# Mutational Analysis of a Minibinder Interface

The target is a NifB/NifX family molybdenum-iron cluster-binding protein from Eubacteriales.

Target sequence: MKIAIPANEQRSEAGICPSFGRAPWYAIFDTLSEELHFMENTAANSPGGAGIKAAQLLVDKGVKAVLAPRCGENAAQVLEPAGIEIFRTKSEDMLENIKAFQETELDLLEEIHPGYHGK

Starting minibinder sequence: DRSIYDVIAEALRKMEPLVADNPRVSELYRRLRARFAEAKRERRPPRDFAKIQRLIERALERLERAAKAGDDARLRAILKQLLWWIEDVLEEAQ

The two are predicted to dock like this:
């Protein structure tokens, strides 16, 4: 499966971008092949709706999960109906968080969905 | 000494009572359970799934801890990841 991480630059060493919708890049990690590729976020400089547009790019890419420190309501309204889950990152280190995700050490980002009480 | 199918069978069994309280994963669980039953009947030559098998085994240990601790957010995260890894195996086995 594919996961997306907002990235500061087209390289993992530059770390996770704290802005989901205006991150200049998304790192796309395939959990089977373990390949890491970078996709330019064409929505980053949008005058409005960057979060919505960026989320749609990830839907179109076939991403199953996003690793991010936070995510805005507008982006979540696109990701959630598409079945894309958002995991809260532990640090700014991209490879550390990818490893934590694969080890099931990341939690869902519940701040976006206060009304969802999954039992 | 365990096959990937033995590990998936254990994972599906351990997830069953936990999925009942989590409607966000229950449809995917039912679909993958049915696909697993079909895959078992086909008796295909095994592929090397050693890495995914270890990830599933570790996730099952963490699932048990999250359930005992009442950590619902962690529990839901682990359930989704387990189902996604099982799906990856079953798609590669086609």
């Amino acid at each position: 499966m594919k996961i997306a991480i907002p990235a500061n630059e087209q390289r993992s060493e530059a770390g996770i971008c704290p802005s989901f919708g205006r991150a200049p890049w998304y790192a796309i990690f395939d959990t089977l092949s373990e390949e890491l590729h970078f996709m330019e976020n064409t929505a980053a400089n949008s005058p409005g709706g960057a979060g919505i547009k960026a989320a749609q790019l990830l839907v179109d890419k076939g991403v199953k999960a996003v690793l991010a420190p936070r995510c805005g309501e507008n982006a979540a309204q696109v990701l959630e109906p598409a079945g894309i889950e958002i995991f809260r990152t532990k640090s700014e280190d991209m490879l550390e968080n990818i490893k934590a995700f694969q080890e099931t050490e990341l939690d869902l980002l519940e701040e976006i969905h206060p009304g969802y009480h999954g039992k | 000494d365990r096959s990937i199918y033995d590990v998936i069978a254990e994972a599906l069994r351990k997830m069953e009572p936990l999925v009942a309280d989590n409607p966000r994963v229950s449809e995917l669980y039912r679909r993958l359970r049915a696909r697993f039953a079909e895959a078992k009947r086909e008796r295909r030559p095994p592929r090397d799934f050693a890495k995914i098998q270890r990830l599933i085994e570790r996730a099952l240990e963490r699932l048990e801890r999250a359930a005992k601790a009442g950590d619902d957010a962690r529990l839901r995260a682990i359930l989704k990841q387990l189902l996604w890894w099982i799906e990856d195996v079953l798609e590669e086995a086609q």

All structures and outcomes described here are computed, and none has been measured.

(1) The first variant mutates binder Lys51 to Tyr and Trp84 to Ser, and the modelled interface deteriorates sharply. In the starting design, Lys51 on helix 3 forms a salt bridge with target Glu34, while Trp84 on helix 4 lies against target Met1, Lys64, Ala65, Glu85 and Phe87. The variant cannot be placed reliably. Losing the broad indole ring is a plausible cause, although the mutations are not separated.

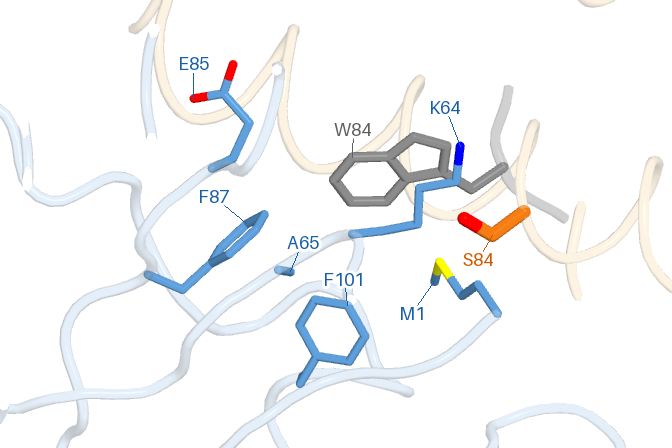
Trp84 to Ser, overlaid on the earlier pose, with the old side chain gray, the new one orange, and target residues including Met1, Lys64 and Phe87 blue. Throughout, dashed lines are the polar contacts of just the one model drawn; the text follows the consensus of the predictions, so the two can differ.

(2) Mutating Arg24 to Ala and Lys51 to Arg in the starting design is predicted to destabilize the complex greatly. Arg24, on helix 2, only grazes target Glu85, and arginine at 51 preserves the charge that pairs with target Glu34. The original contacts therefore do little to explain why no dependable binding mode emerges.

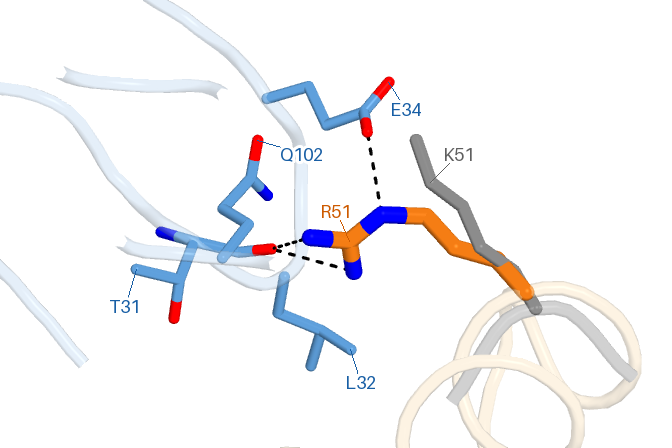
Lys51 to Arg, with target Thr31, Leu32, Glu34 and Gln102.

(3) Ala77 to Arg, alone, is expected to reduce affinity severely. This helix 4 alanine sits just within reach of target Phe87, Leu106 and Leu108. A long, charged side chain probably fits poorly against that hydrophobic patch, and the variant has no well-defined placement. The starting design remains the running best.

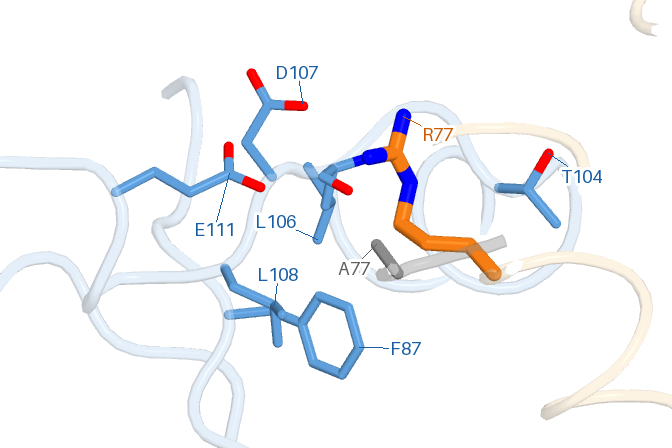
Ala77 to Arg, near target Phe87, Leu106 and Leu108.

(4) With Ala73 mutated to Lys and Lys80 to Gln, the modelled interface improves. On helix 4, Ala73 scarcely reaches target Leu108 and Glu110, whereas Lys73 rests against target Asp107 and hydrogen-bonds to the Leu108 backbone. Gln80 keeps contact with target Glu85 without the former salt bridge, and binder Arg76 gains packing against Leu108. Lysine plausibly suits the acidic loop, though either mutation could be responsible. Both are carried forward.

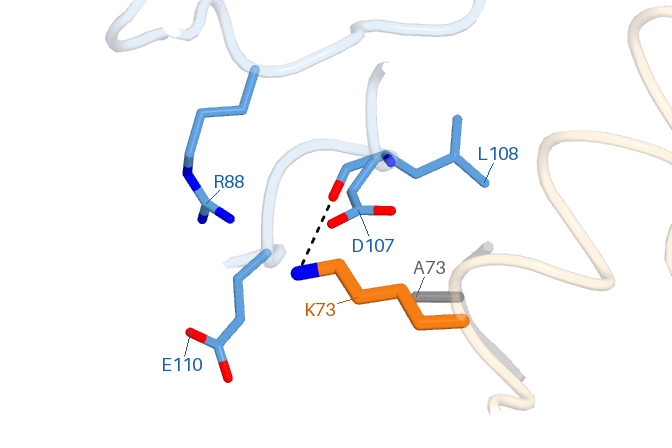
Ala73 to Lys, beside target Asp107, Leu108 and Glu110.

(5) A variant combining Arg58 to His with Trp84 to Gln substantially underperforms the running best in silico. His58, on helix 3, touches target Glu103 but lacks arginine's salt bridge. Gln84 retains only target Met1 from the surface that tryptophan covered, and binder Arg76 and Ala77 lose target Leu108. Both lost charge pairing and reduced burial may contribute.

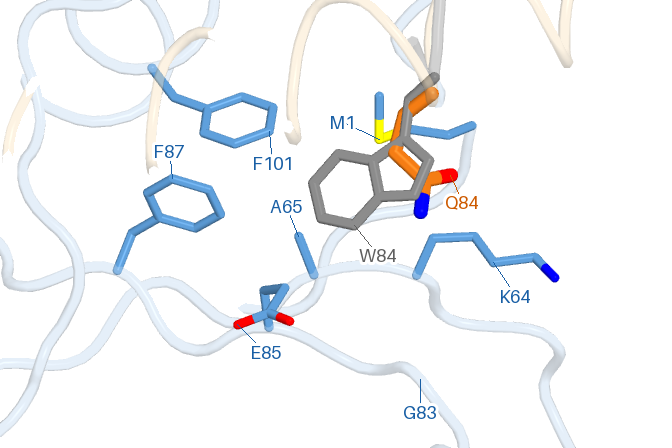
Trp84 to Gln, among target Met1, Lys64, Ala65, Glu85 and Phe87.

(6) Arg58 to Trp together with Glu92 to Val is predicted to be strongly destabilizing. The pair removes the arginine bridging to target Glu103 and shortens a helix 4 side chain that met target Leu32 in the starting design. Without a trustworthy model of this complex, the new contacts are unknown.

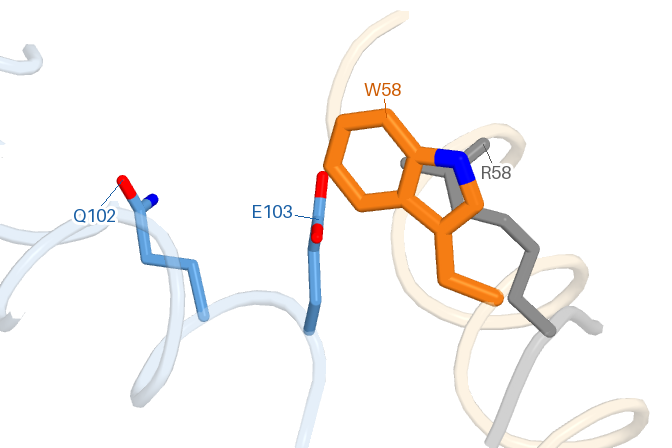
Arg58 to Trp, with target Gln102 and Glu103.

(7) Pairing Arg58 to His with Asp88 to Gly is expected to reduce affinity. The salt bridge to target Glu103 again becomes simple contact. On helix 4, Asp88 contacts target Met1 and Leu32 and hydrogen-bonds to the Met1 backbone; glycine only brushes Leu32 and may loosen the helix. Salt bridges from binder Arg62 and Glu87 to target Glu103 and Lys64, respectively, also disappear.

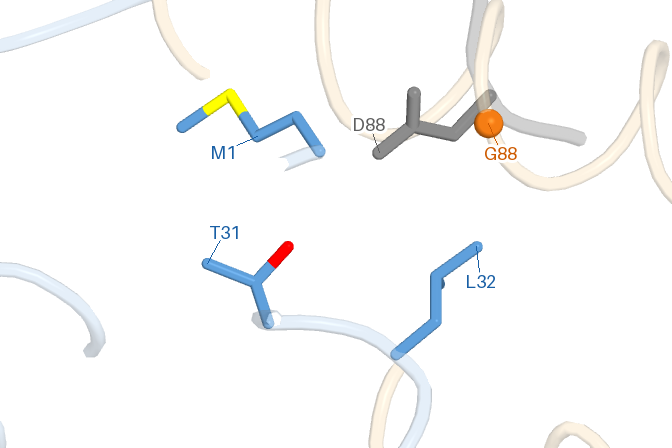
Asp88 to Gly, with target Met1, Thr31 and Leu32.

(8) When Gln80 alone is mutated to Ala, the modelled interface deteriorates. Glutamine lies against Glu85 on a target strand, whereas alanine makes no lasting contact, and new packing between binder Trp85 and target Met1 does not compensate. Since both lysine and glutamine reach Glu85, length appears to matter here.

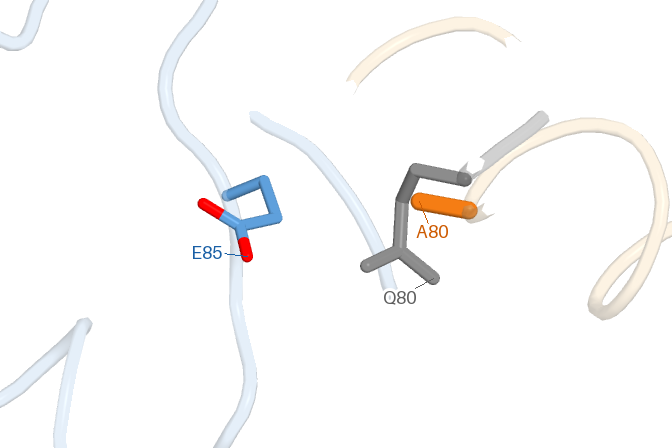
Gln80 to Ala, opposite target Glu85.

(9) The single mutation Arg24 to His underperforms in silico. In the running best, Arg24 forms a salt bridge with target Glu85, which the shorter, mostly neutral histidine does not sustain. Binder Arg76 and Ala77 also lose target Leu108, suggesting that this helix 2 residue helps to seat helix 4.

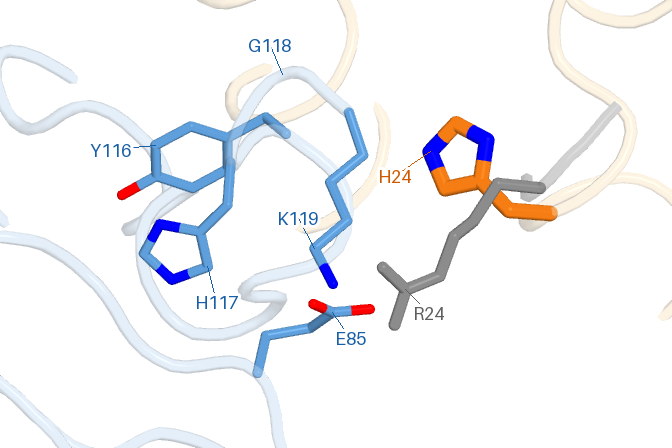
Arg24 to His, with target Glu85 and Tyr116 through Lys119.

(10) Lys51 to Arg, now by itself, is expected to enhance affinity. Arginine keeps the salt bridge to target Glu34, packs against that residue, and hydrogen-bonds to target Gln102 and the backbone of target Thr31 and Leu32. Binder Ile52 also gains contact with Leu32. The guanidinium group's greater capacity for hydrogen bonding probably helps, and the mutation is retained. This implicates Arg24 to Ala in variant 2, although the background differs.

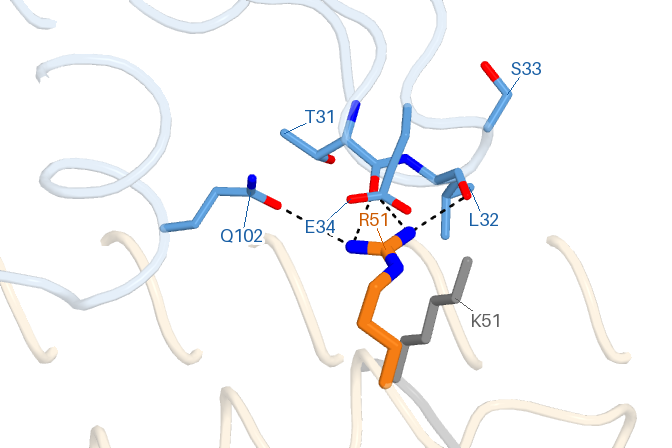
Lys51 to Arg, alongside target Thr31 through Glu34 and Gln102.

(11) Mutating Ile52 to Phe and Trp85 to Lys is predicted to stabilize the complex. Locally, contacts decline: Phe52 leaves target Leu32, Lys85 only skims target Gln102 where tryptophan covered Gln102 and Thr104, and binder Arg51 loses its hydrogen bonds to the target backbone. However, binder Leu55 now meets target Glu103, and binder Arg62 hydrogen-bonds to the side chain and backbone of Thr104. The benefit may thus be indirect and cannot be assigned to either mutation. Both enter the running best.

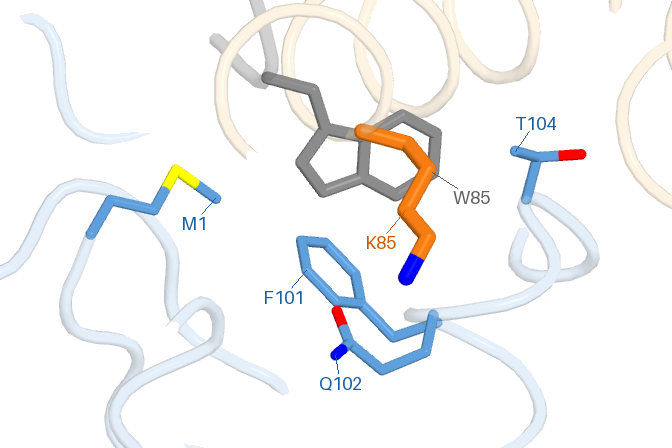
Trp85 to Lys, near target Met1, Phe101, Gln102 and Thr104.

(12) The combination of Arg62 to His and Arg76 to Gln makes the modelled interface deteriorate markedly. His62 touches target Thr104 without arginine's hydrogen bonds, and Gln76 gives up both the salt bridge to target Glu85 and packing against target Leu108. Binder Gln81 also loses its hydrogen bonds to the target backbone. Reach and positive charge seem useful at one or both sites.

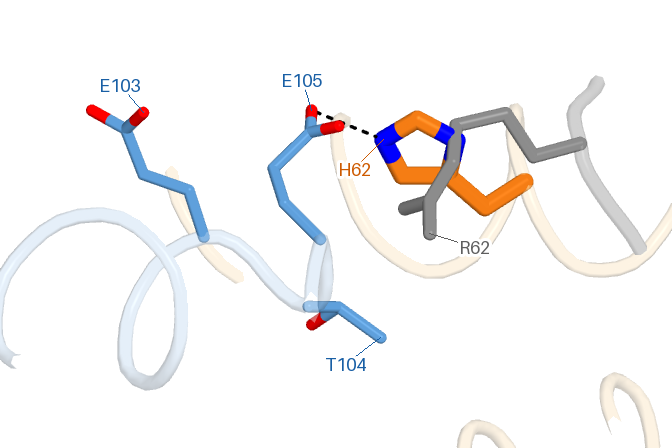
Arg62 to His, with target Glu103, Thr104 and Glu105.

(13) Glu91 to Ala leaves predicted affinity essentially unchanged. Contact between the end of helix 4 and target Leu32 is lost, while binder Arg62 gains a hydrogen bond to the backbone of target Glu103. The glutamate appears dispensable, but the mutation is not adopted.

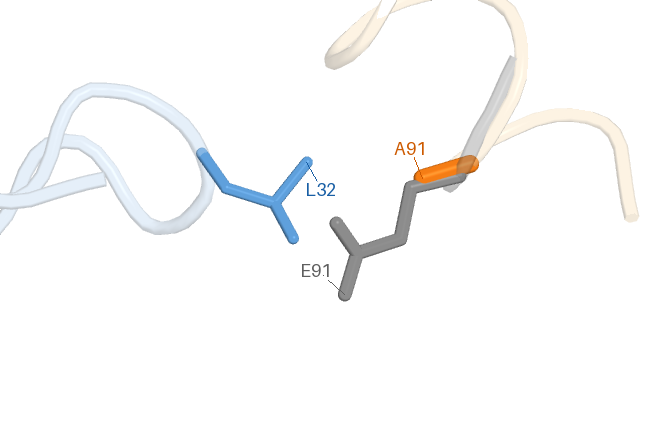
Glu91 to Ala, beside target Leu32.

(14) Arg76 to Met with Glu92 to Lys underperforms by a wide margin in silico. Methionine preserves packing against target Leu108 but cannot form the salt bridge with target Glu85. Lys92 contacts target Leu32, which glutamate hardly reached, and pairs with target Glu34. These gains apparently fail to offset the losses, which include binder Leu82's contact with target Thr104.

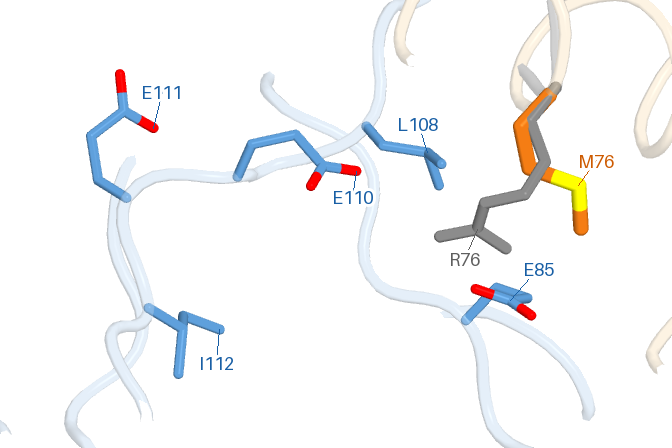
Arg76 to Met, near target Glu85, Leu108 and Glu110.

(15) Mutation of Arg24 to Gln and Ala77 to Ile is expected to reduce affinity greatly. Gln24 loses marginal contacts with target Glu80 and Glu85, while Ile77 keeps target Leu108 and trades target Asp107 for Phe87. Binder Gln81 no longer hydrogen-bonds to the backbone of target Thr104 and Leu106. Added bulk may hold helix 4 away from this loop, though position 24 is also sensitive.

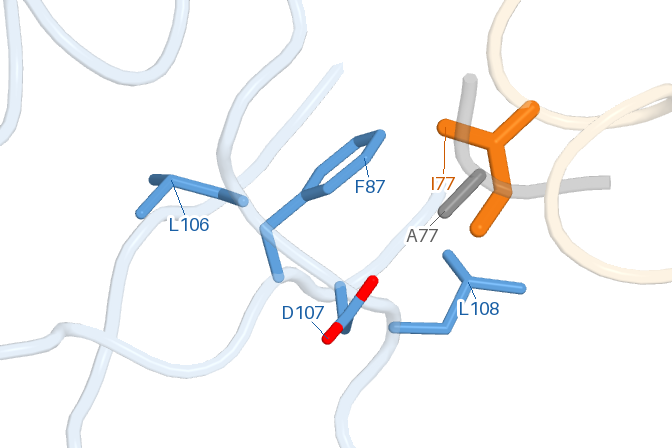
Ala77 to Ile, with target Phe87, Leu106, Asp107 and Leu108.

(16) For Lys85 to Gln combined with Glu91 to Asp, the prediction is a much less stable complex. Gln85 packs against and hydrogen-bonds to target Gln102, which lysine only approached, and the shorter Asp91 largely withdraws from target Leu32. Since alanine is tolerated at 91, these contacts do not explain the result.

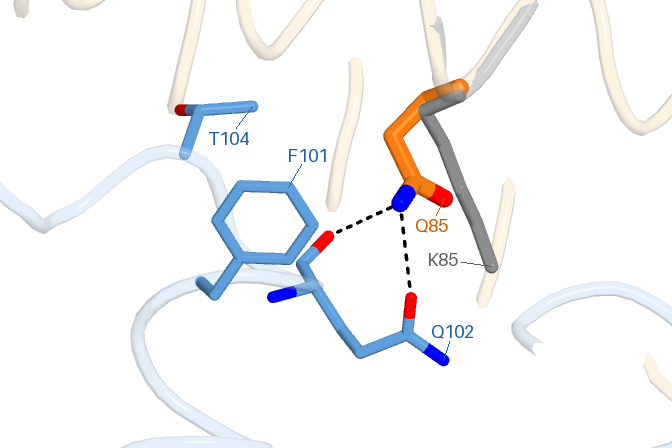
Lys85 to Gln, with target Phe101, Gln102 and Thr104.

(17) With Leu55 mutated to Arg and Ala77 to Thr, the modelled interface deteriorates severely. Arg55 replaces leucine's packing against target Glu103 with salt bridges to target Glu34 and Glu103, and Thr77 exchanges target Asp107 for Phe87. The binder shifts, separating its Arg76 from target Leu108 and its Gln81 from target Phe101. Either larger side chain could drive this displacement.

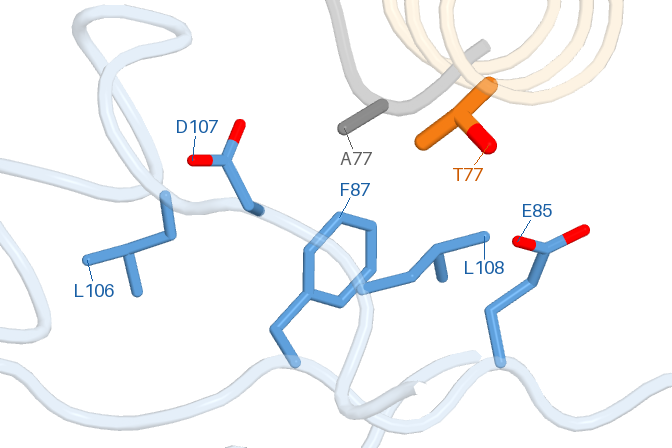
Ala77 to Thr, among target Glu85, Phe87 and Leu106 through Leu108.

(18) The adjacent mutations Lys73 to Thr and Arg74 to His are predicted to destabilize the complex substantially. In the running best, Lys73 lies against target Glu110 and Arg74 forms a salt bridge with target Asp107. The variant finds no reliable orientation, consistent with a need for positive charge facing this acidic loop.

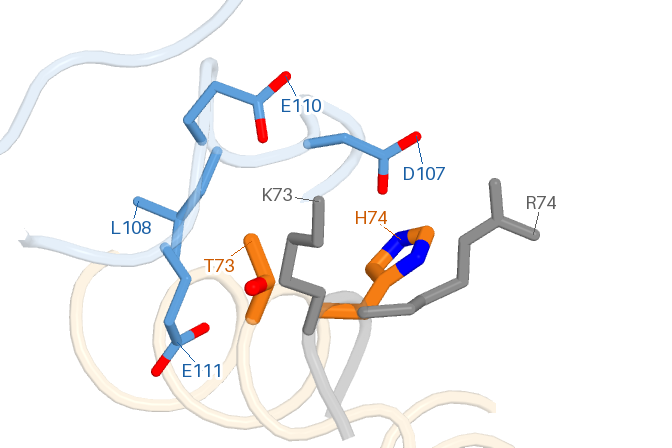
Lys73 to Thr and Arg74 to His, overlaid on the earlier pose, with target Asp107, Leu108, Glu110 and Glu111.

(19) A variant carrying Ile78 to Val and Asp88 to Trp heavily underperforms in silico. Ile78 makes only glancing contact with target Thr104, whereas Asp88 hydrogen-bonds to target Thr31 and nestles against Thr31 and Leu32. The variant's placement is uncertain. Replacing a small polar group with an indole seems the likelier cause, but is not tested alone.

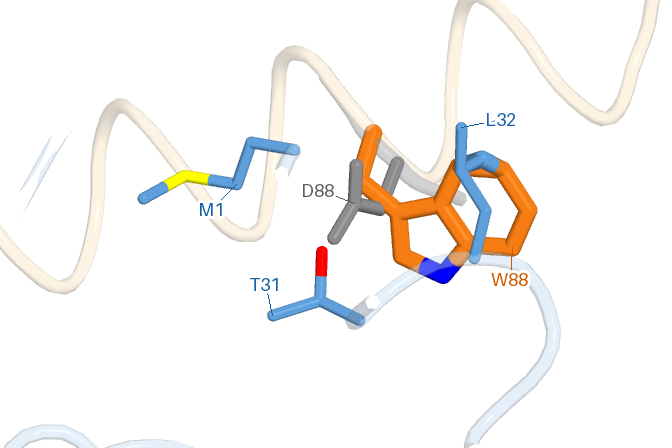
Asp88 to Trp, with target Met1, Thr31 and Leu32.

The best design overall is variant 11, which carries Lys51 to Arg, Ile52 to Phe, Ala73 to Lys, Lys80 to Gln and Trp85 to Lys. It far outperforms the starting design in silico, and its interface is predicted with confidence.

Final sequence: DRSIYDVIAEALRKMEPLVADNPRVSELYRRLRARFAEAKRERRPPRDFARFQRLIERALERLERAAKAGDDKRLRAILQQLLWKIEDVLEEAQ

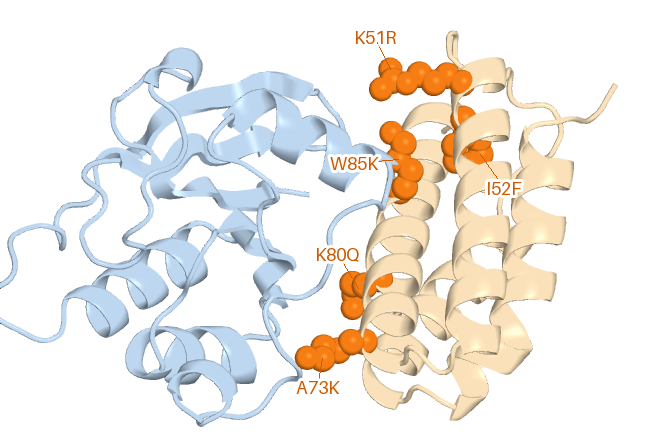
The final complex, with the target pale blue, the binder pale orange, and side chains that differ from the start as orange spheres.

The predictions favor an interface carried by binder helix 4. At its center are a large aromatic residue at 84, covering the target surface around Met1, Phe87 and Phe101, and a glutamine at 81, hydrogen-bonding to the backbone of target Thr104 and Leu106. Around them, the favored side chains are a small alanine at 77, a glutamine at 80 long enough to reach target Glu85, and a compact, polar aspartate at 88 beside target Thr31.

Long, basic side chains are favored around the edge: binder Lys73 and Arg74 facing target Glu110 and Asp107, binder Arg76 and Arg24 near target Glu85, and binder Arg62 at target Thr104. Arginine is also preferred at 51 and, less certainly, at 58, while position 91 tolerates alanine.

The predictions disfavor enlarging position 77, shrinking 80 or 84, placing glycine or tryptophan at 88, and removing the basic residues at the edge, although much of this evidence comes from paired mutations. An added salt bridge or hydrogen bond does not by itself ensure higher predicted affinity, particularly when contacts with the target loop from Thr104 to Leu108 are lost.